This note follows a series of replacements in a nanobody (VHH) modelled against a DsrE family protein from Bacillota. The family is named for DsrE, a protein of bacterial sulfur oxidation. The target sequence, which may be one domain of a longer protein, is:

Target: MSNKVLIIIATGEKEKALTGFFFAINSLKNEWFESVKVVLMGPSENLMANNQELQELTSDIFKYESPFACRFIAENNGLSENLVGQGYEVEYVGPIIATFIKAGYLPMVY

The site combines a nonpolar surface with many charges. On the target, F62, K63, Y64, R71, P95, I96, T99, F100 and A103 lie in helices; S35, K37, F68, E89 and E91 lie in strands; E31, F33, E34, E65, S66, Y92 and Y105 lie in loops. All structures and binding effects described here are predictions, and none has been measured.

The starting nanobody, numbered sequentially along the chain, is:

Starting nanobody: QVQLVESGGGLVQAGGSLRLSCAASRRTPDTIFMAWFRQAPGKEREFVAKINLFSDSTTYGDSVKGRFTISRDNAEYLVYLQMDSLKPEDTAVYYCAALQGGSIYRPRSRGRYWGQGTQVTVSS

In its modelled complex, CDR1 residues D30, I32 and F33 cover target residues F68, I96, T99, F100 and E91. In CDR2, K50 forms a salt bridge with E89, N52 hydrogen-bonds to E91, F54 rests against P95 and T99, and S57 hydrogen-bonds to R71. In CDR3, the backbone of S103 hydrogen-bonds to S66, R106 reaches the backbone of F62 and K63, and R110 forms a salt bridge with E31. Each variant below is compared with the parent sequence, meaning the best design at that point.

## R110F

This variant replaces a CDR3 arginine with phenylalanine. The calculation rates it about level with the starting nanobody, so the parent sequence stays unchanged. R110 lies against target E31 and pairs with its charge; F110 rests against target E65 instead. The near-tie suggests that the E31 salt bridge adds little that another contact cannot replace.

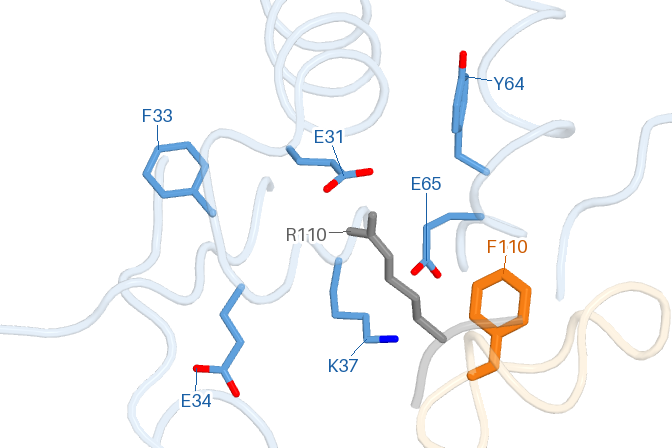
Close-up of R110F, with the old side chain gray, the new one orange and target residues including E31 and E65 blue. Each close-up shows one of several predicted models, with close polar atoms joined by dashes; some don't hold up in repeat predictions, and the text doesn't count them.

## D30G/R106N/R110M

One CDR1 and two CDR3 residues change together here. The variant is predicted to bind worse, and the parent sequence is kept. In the parent, D30 touches target F100, R106 hydrogen-bonds to the backbone of F62 and K63, and R110 pairs with E31. The model does not settle where the new side chains go. All three are shorter or uncharged, so lost reach and charge may contribute, but the shares cannot be separated.

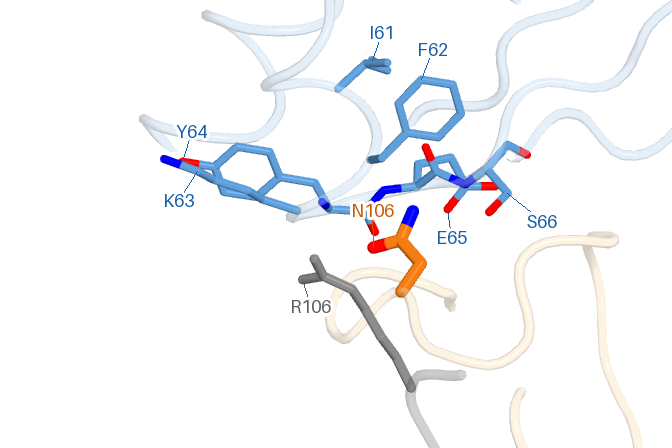
Close-up of R106N, laid onto the earlier design's pose, near target residues F62, K63 and Y64.

## F33W/F54R/G101P

These replacements fall in CDR1, CDR2 and CDR3 respectively. The calculation strongly disfavors the variant, and none is carried forward. F33 normally lies against target F68 and E91, F54 against P95 and T99, while G101 makes only slight contact with E65 and F68. No reliable placement emerges for the new residues. One plausible cost is F54R, which puts a charge where a nonpolar ring was resting on P95, though the other two changes could matter as much.

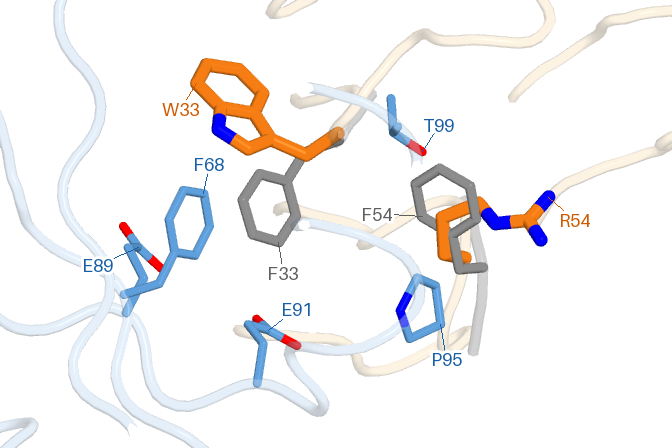
Close-up of F33W and F54R, laid onto the earlier design's pose, near target residues F68, E91, P95 and T99.

## P29Y/I32M/S103W

Two CDR1 residues and one in CDR3 are replaced by larger or longer ones. This variant is predicted to bind far worse, leaving the parent sequence as it was. I32 sits among target residues F68, I96, T99 and F100; P29 lightly meets T99; S103 uses its backbone to hydrogen-bond to S66. The modelled pose of the variant is too uncertain to show what replaces these contacts. Added bulk may be poorly accommodated, but the trial does not say at which position.

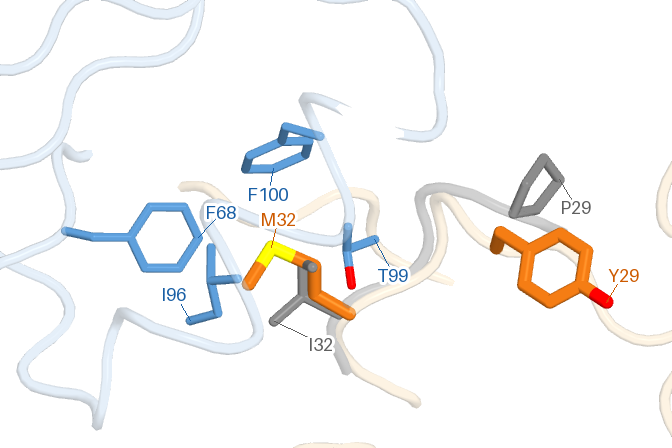
Close-up of P29Y and I32M, laid onto the earlier design's pose, near target residues F68, I96, T99 and F100.

## G102L

A single CDR3 glycine becomes leucine. The calculation disfavors the change, and G102 remains. This glycine lies close to target E65, S66 and E89 with only light contact, and the position of L102 is not resolved with confidence. Because nothing else changes, the predicted loss belongs to this replacement. A likely reason is that a bulky nonpolar side chain suits these polar and acidic neighbors poorly.

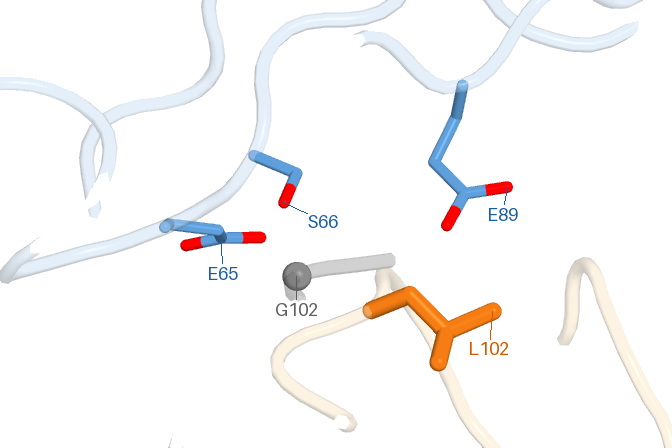
Close-up of G102L near target residues E65, S66 and E89.

## Q100N

Here one CDR3 amide replaces another that is one carbon longer. The variant is predicted to bind far better, so N100 enters the parent sequence. Q100 only grazes target K37, F68, F100 and Y105. N100 lies against K37, hydrogen-bonds to it through both backbone and side chain, and also hydrogen-bonds to target Y105. In CDR1, the binder's D30 gains a hydrogen bond to that same tyrosine. The shorter amide probably fits this polar pocket more closely.

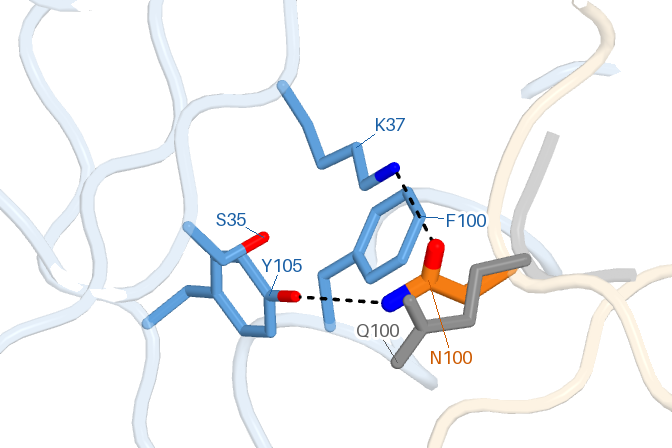
Close-up of Q100N near target residues S35, K37, F100 and Y105.

## P29E/N100Q/S103G

This variant returns glutamine to position 100 and adds one change in CDR1 and another in CDR3. It is predicted to bind worse, so N100 stays. Q100 still rests against target K37 but makes none of the hydrogen bonds of N100, and D30 loses its bond to target Y105. E29 makes only light contacts, with T99, K102 and A103, while the backbone of G103 gains a hydrogen bond to S66. That gain does not offset the whole, and the lost polar contacts around position 100 are the likeliest cause.

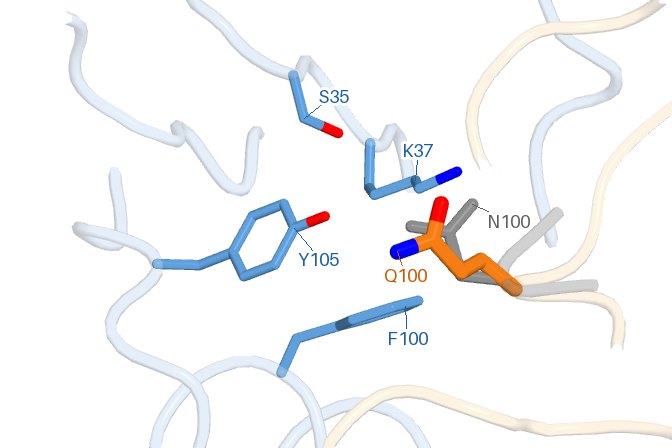
Close-up of N100Q near target residues S35, K37, F100 and Y105.

## D30F/N100W/R112D

Two aromatic replacements, in CDR1 and CDR3, accompany a charge reversal at R112. The calculation strongly disfavors the combination; the parent sequence does not change. D30 and N100 both hydrogen-bond to target Y105, and N100 also bonds to K37, whereas R112 has no lasting contact with the target. The new side chains are not placed with confidence. Neither phenylalanine nor tryptophan can easily replace the polar contacts of aspartate and asparagine, which may explain part of the drop.

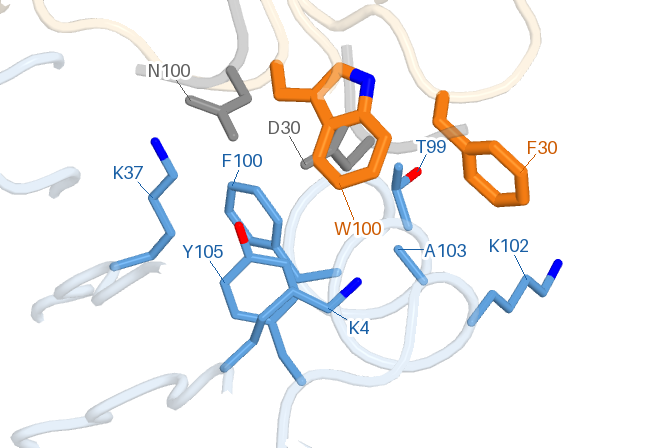
Close-up of D30F and N100W near target residues K37, F100 and Y105.

## K50Y/N52V/S57F

All three replacements lie in CDR2. The variant is predicted to bind far worse and is set aside. K50 gives up its salt bridge with target E89, and Y50 hydrogen-bonds to E91 instead. V52 merely grazes E91, where N52 forms a hydrogen bond, and F57 rests against R71. Elsewhere, I32 loses contact with F68, N100 its hydrogen bond to Y105, and R106 its bond to the backbone of K63. Removing a positive charge beside two glutamates is probably costly, although the three effects are not isolated.

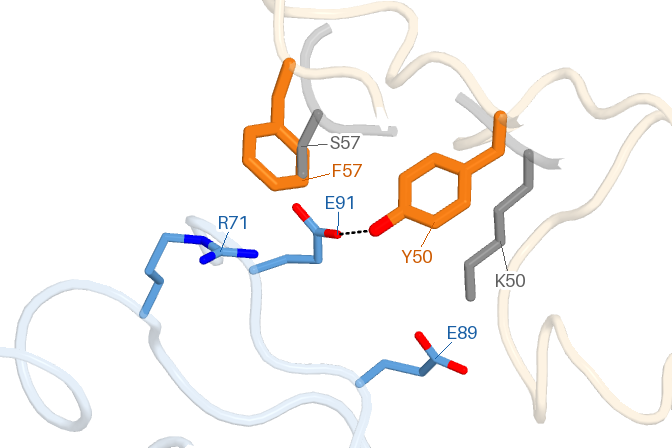
Close-up of K50Y and S57F near target residues R71, E89 and E91.

## F54H/N100K/R106K

One CDR2 ring and two CDR3 residues change. The calculation strongly disfavors this variant, and the parent sequence is retained. F54 rests against target P95 and T99, N100 holds K37 and Y105, and R106 hydrogen-bonds to the backbone of K63. The replacements have no dependable modelled positions. K100 would bring a second positive charge close to target K37, a probable source of repulsion, but the other changes may also contribute.

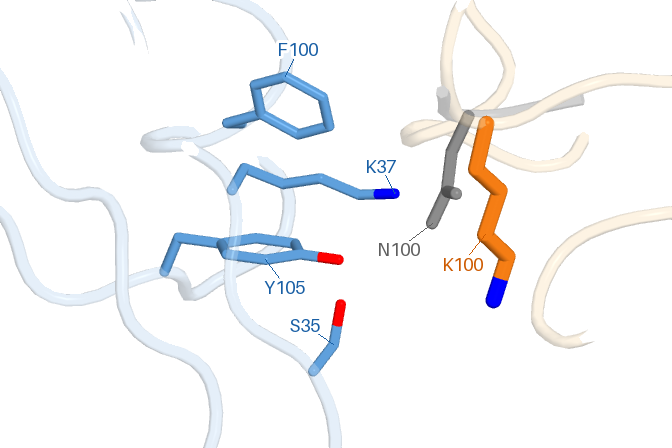
Close-up of N100K near target residues S35, K37, F100 and Y105.

## N52Y/G102T/R110K

This variant alters one CDR2 and two CDR3 positions. It comes out roughly even with the parent sequence, which is not updated. Y52 hydrogen-bonds to target E89 and lies against E89 and E91; T102 bonds to E89 and, backbone to backbone, to S66. S55 and S57 each gain a hydrogen bond to E91, and F54 touches I96. Against this, K110 loses the E31 salt bridge, D30 its bond to target Y105, and F33 its contact with E91. Gains and losses seem to cancel.

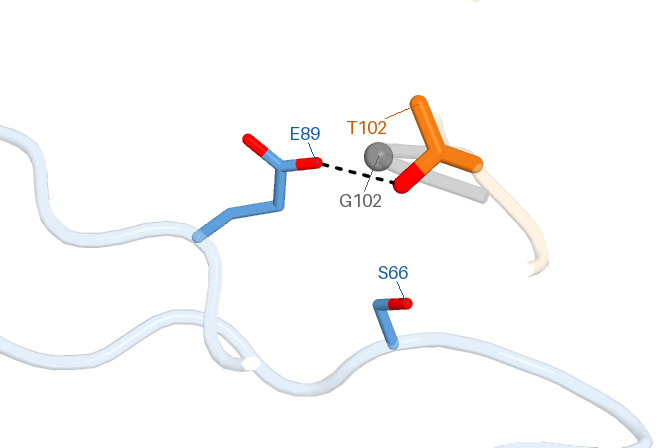
Close-up of G102T near target residues S66 and E89.

## F33N/K50Q/N100M

One residue in each CDR is replaced. The variant is predicted to bind far worse, so the three original residues remain. F33 covers target F68 and E91, K50 pairs with E89, and N100 bonds to K37 and Y105. The model leaves the replacements' positions unclear. Each change mismatches its surroundings: a polar residue for a ring, a neutral one for a charge, a nonpolar one for an amide. Their individual costs remain unknown.

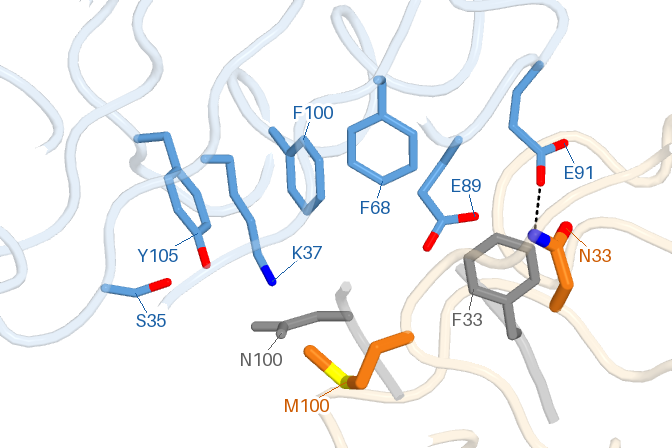
Close-up of F33N and N100M near target residues K37, F68, E91 and Y105.

## T28P/P29S/S103P

Two neighboring CDR1 residues change along with one in CDR3. The variant is predicted to bind better, and all three replacements join the parent sequence. Their own contacts are minor: P28 has none that lasts, S29 grazes T99 and A103 as P29 did, and P103 shifts its light touch from S66 to E89. The clearer gains lie elsewhere, where K50 adds a salt bridge with E91 and R110 a hydrogen bond to the backbone of E34. How the replacements produce them is not evident from the contacts.

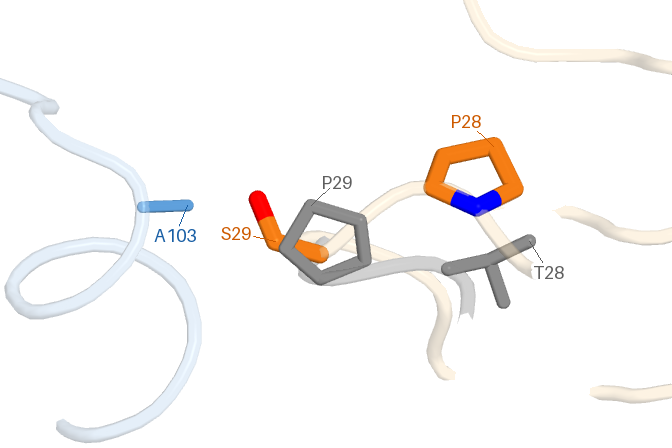
Close-up of T28P and P29S near target residue A103.

## D30K/N100K/R110P

Two lysines and a proline enter CDR1 and CDR3. The calculation strongly disfavors this variant, and the parent sequence stands. D30 and N100 share target Y105, N100 also bonds to K37, and R110 reaches E31 and the backbone of E34. The new contacts cannot be read with confidence. Extra positive charge near target K37 is a likely penalty, while P110 cannot form the salt bridge; the trial does not divide the loss between them.

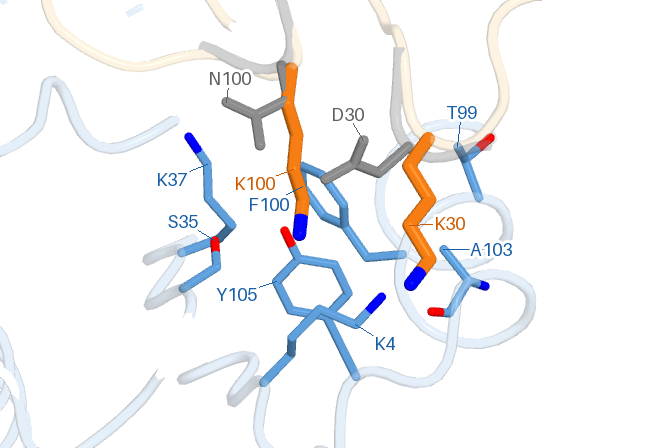
Close-up of D30K and N100K, laid onto the earlier design's pose, near target residues K37, F100 and Y105.

## I32L/P103G/Y105G

This variant makes a subtle CDR1 change and introduces two CDR3 glycines. It is predicted to bind far worse, and P103 and the binder's Y105 are kept with I32. L32 preserves contact with target F68, I96, T99 and F100, and G103 only grazes S66 and E89. R108 gains contact with Y64, but D30 loses its contacts with F100 and target Y105. The glycines may loosen CDR3, yet the contacts do not fully account for so large a drop.

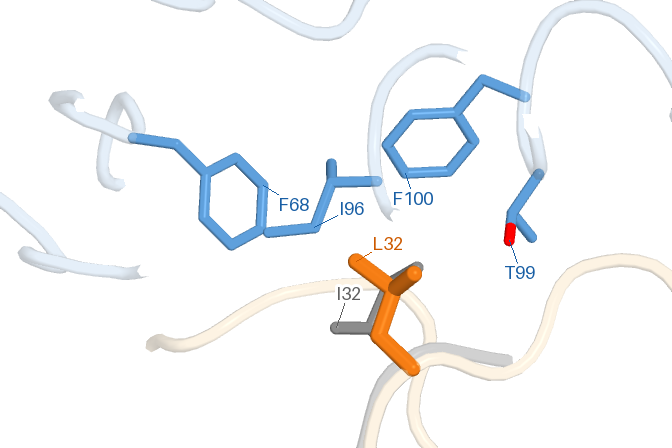
Close-up of I32L near target residues F68, I96, T99 and F100.

## G101R

A lone glycine in CDR3 becomes arginine. The calculation strongly disfavors it, and G101 is retained. R101 does gain a hydrogen bond to the backbone of target Y64, and N100 now touches F100. However, both D30 and N100 lose their hydrogen bonds to target Y105. The large side chain probably disturbs its neighbors, so one new bond comes at the expense of an established polar cluster.

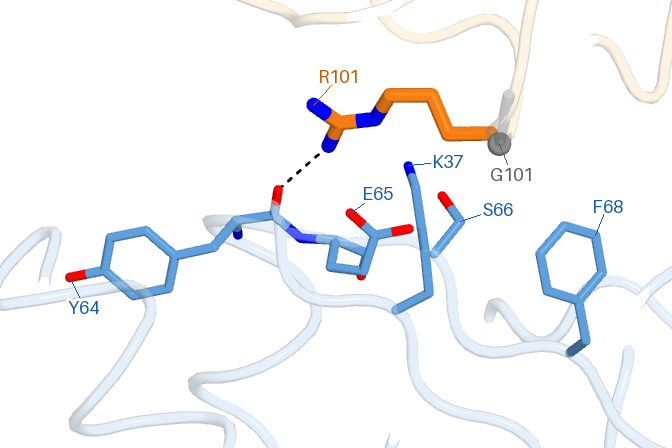
Close-up of G101R near target residues K37, Y64, E65 and F68.

## Y105T/R106A/R112A

Three CDR3 residues become smaller. The variant is predicted to bind better, and all three replacements are carried forward. The binder's Y105 has no steady contact with the target, whereas T105 rests against Y64. R106 touches Y64 in the parent, but A106 touches nothing consistently; position 112 is without contact before and after. T105 thus appears to take over the Y64 contact, and the two arginines seem dispensable together, though their separate effects are untested.

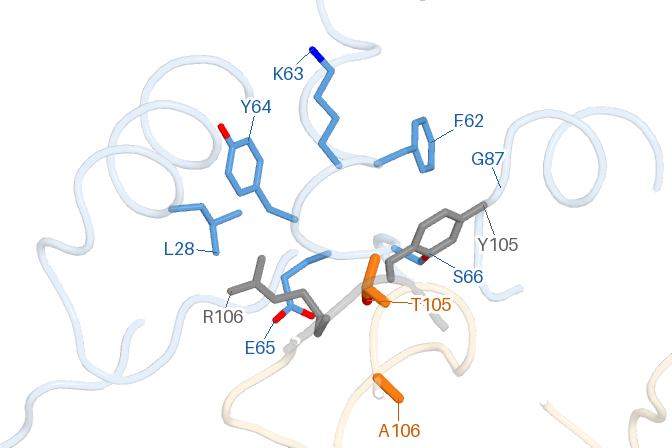
Close-up of Y105T and R106A near target residues F62, K63 and Y64.

## K50R

This CDR2 replacement exchanges one positively charged residue for another. The variant is predicted to bind far worse, so K50 remains. R50 keeps the salt bridges with both E89 and E91, and the listed contacts therefore do not explain the result. Arginine's larger head group may fit less comfortably, but that is only a guess.

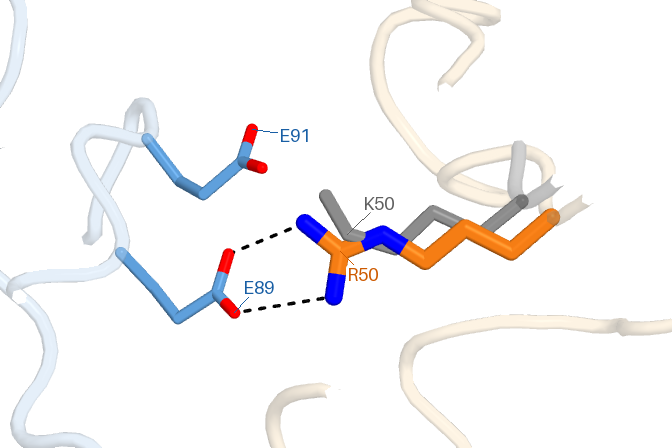
Close-up of K50R near target residues E89 and E91.

## The best design

The best predicted design is the Y105T/R106A/R112A variant, which also carries Q100N and T28P/P29S/S103P. It is predicted to bind far better than the starting nanobody, and its modelled interface is confident.

Final nanobody: QVQLVESGGGLVQAGGSLRLSCAASRRPSDTIFMAWFRQAPGKEREFVAKINLFSDSTTYGDSVKGRFTISRDNAEYLVYLQMDSLKPEDTAVYYCAALNGGPITAPRSRGAYWGQGTQVTVSS

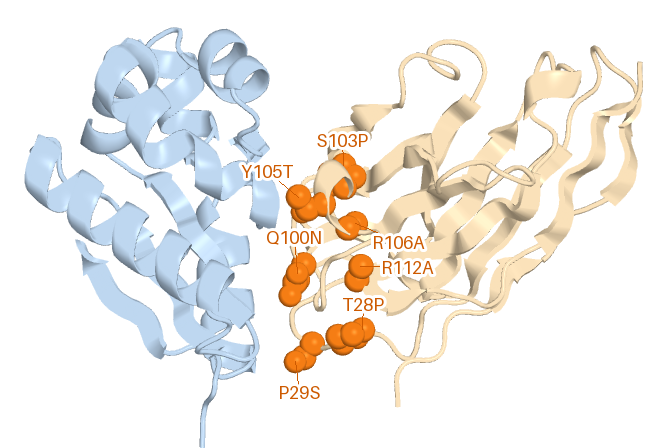
The whole final complex, with the target pale blue, the binder pale orange and the side chains that differ from the start shown as orange spheres.

## What this target wants from a binder

The predictions most clearly favor asparagine at position 100, where a compact amide meets target K37 and Y105. Glutamine there is weaker on its own, and variants carrying lysine, methionine or tryptophan also fare badly, though always alongside other changes. D30 supports the same polar cluster.

At position 50, the predictions favor lysine facing E89 and E91. Even arginine is strongly disfavored, so positive charge alone is not enough. Nonpolar I32, F33 and F54 cover F68, P95, I96, T99 and F100; every variant that alters them scores worse, but none tests them alone.

Glycine is preferred at position 101, since arginine there is costly. At 102, leucine is disfavored, while threonine is tolerated within a combination. Position 110 looks permissive: phenylalanine costs little by itself. Small residues at 105, 106 and 112 are favored as a set, although glycine at 105 appears in a poor combination. Overall, the predictions advise against bulk beside N100, added positive charge near K37, and loss of the lysine facing the two glutamates.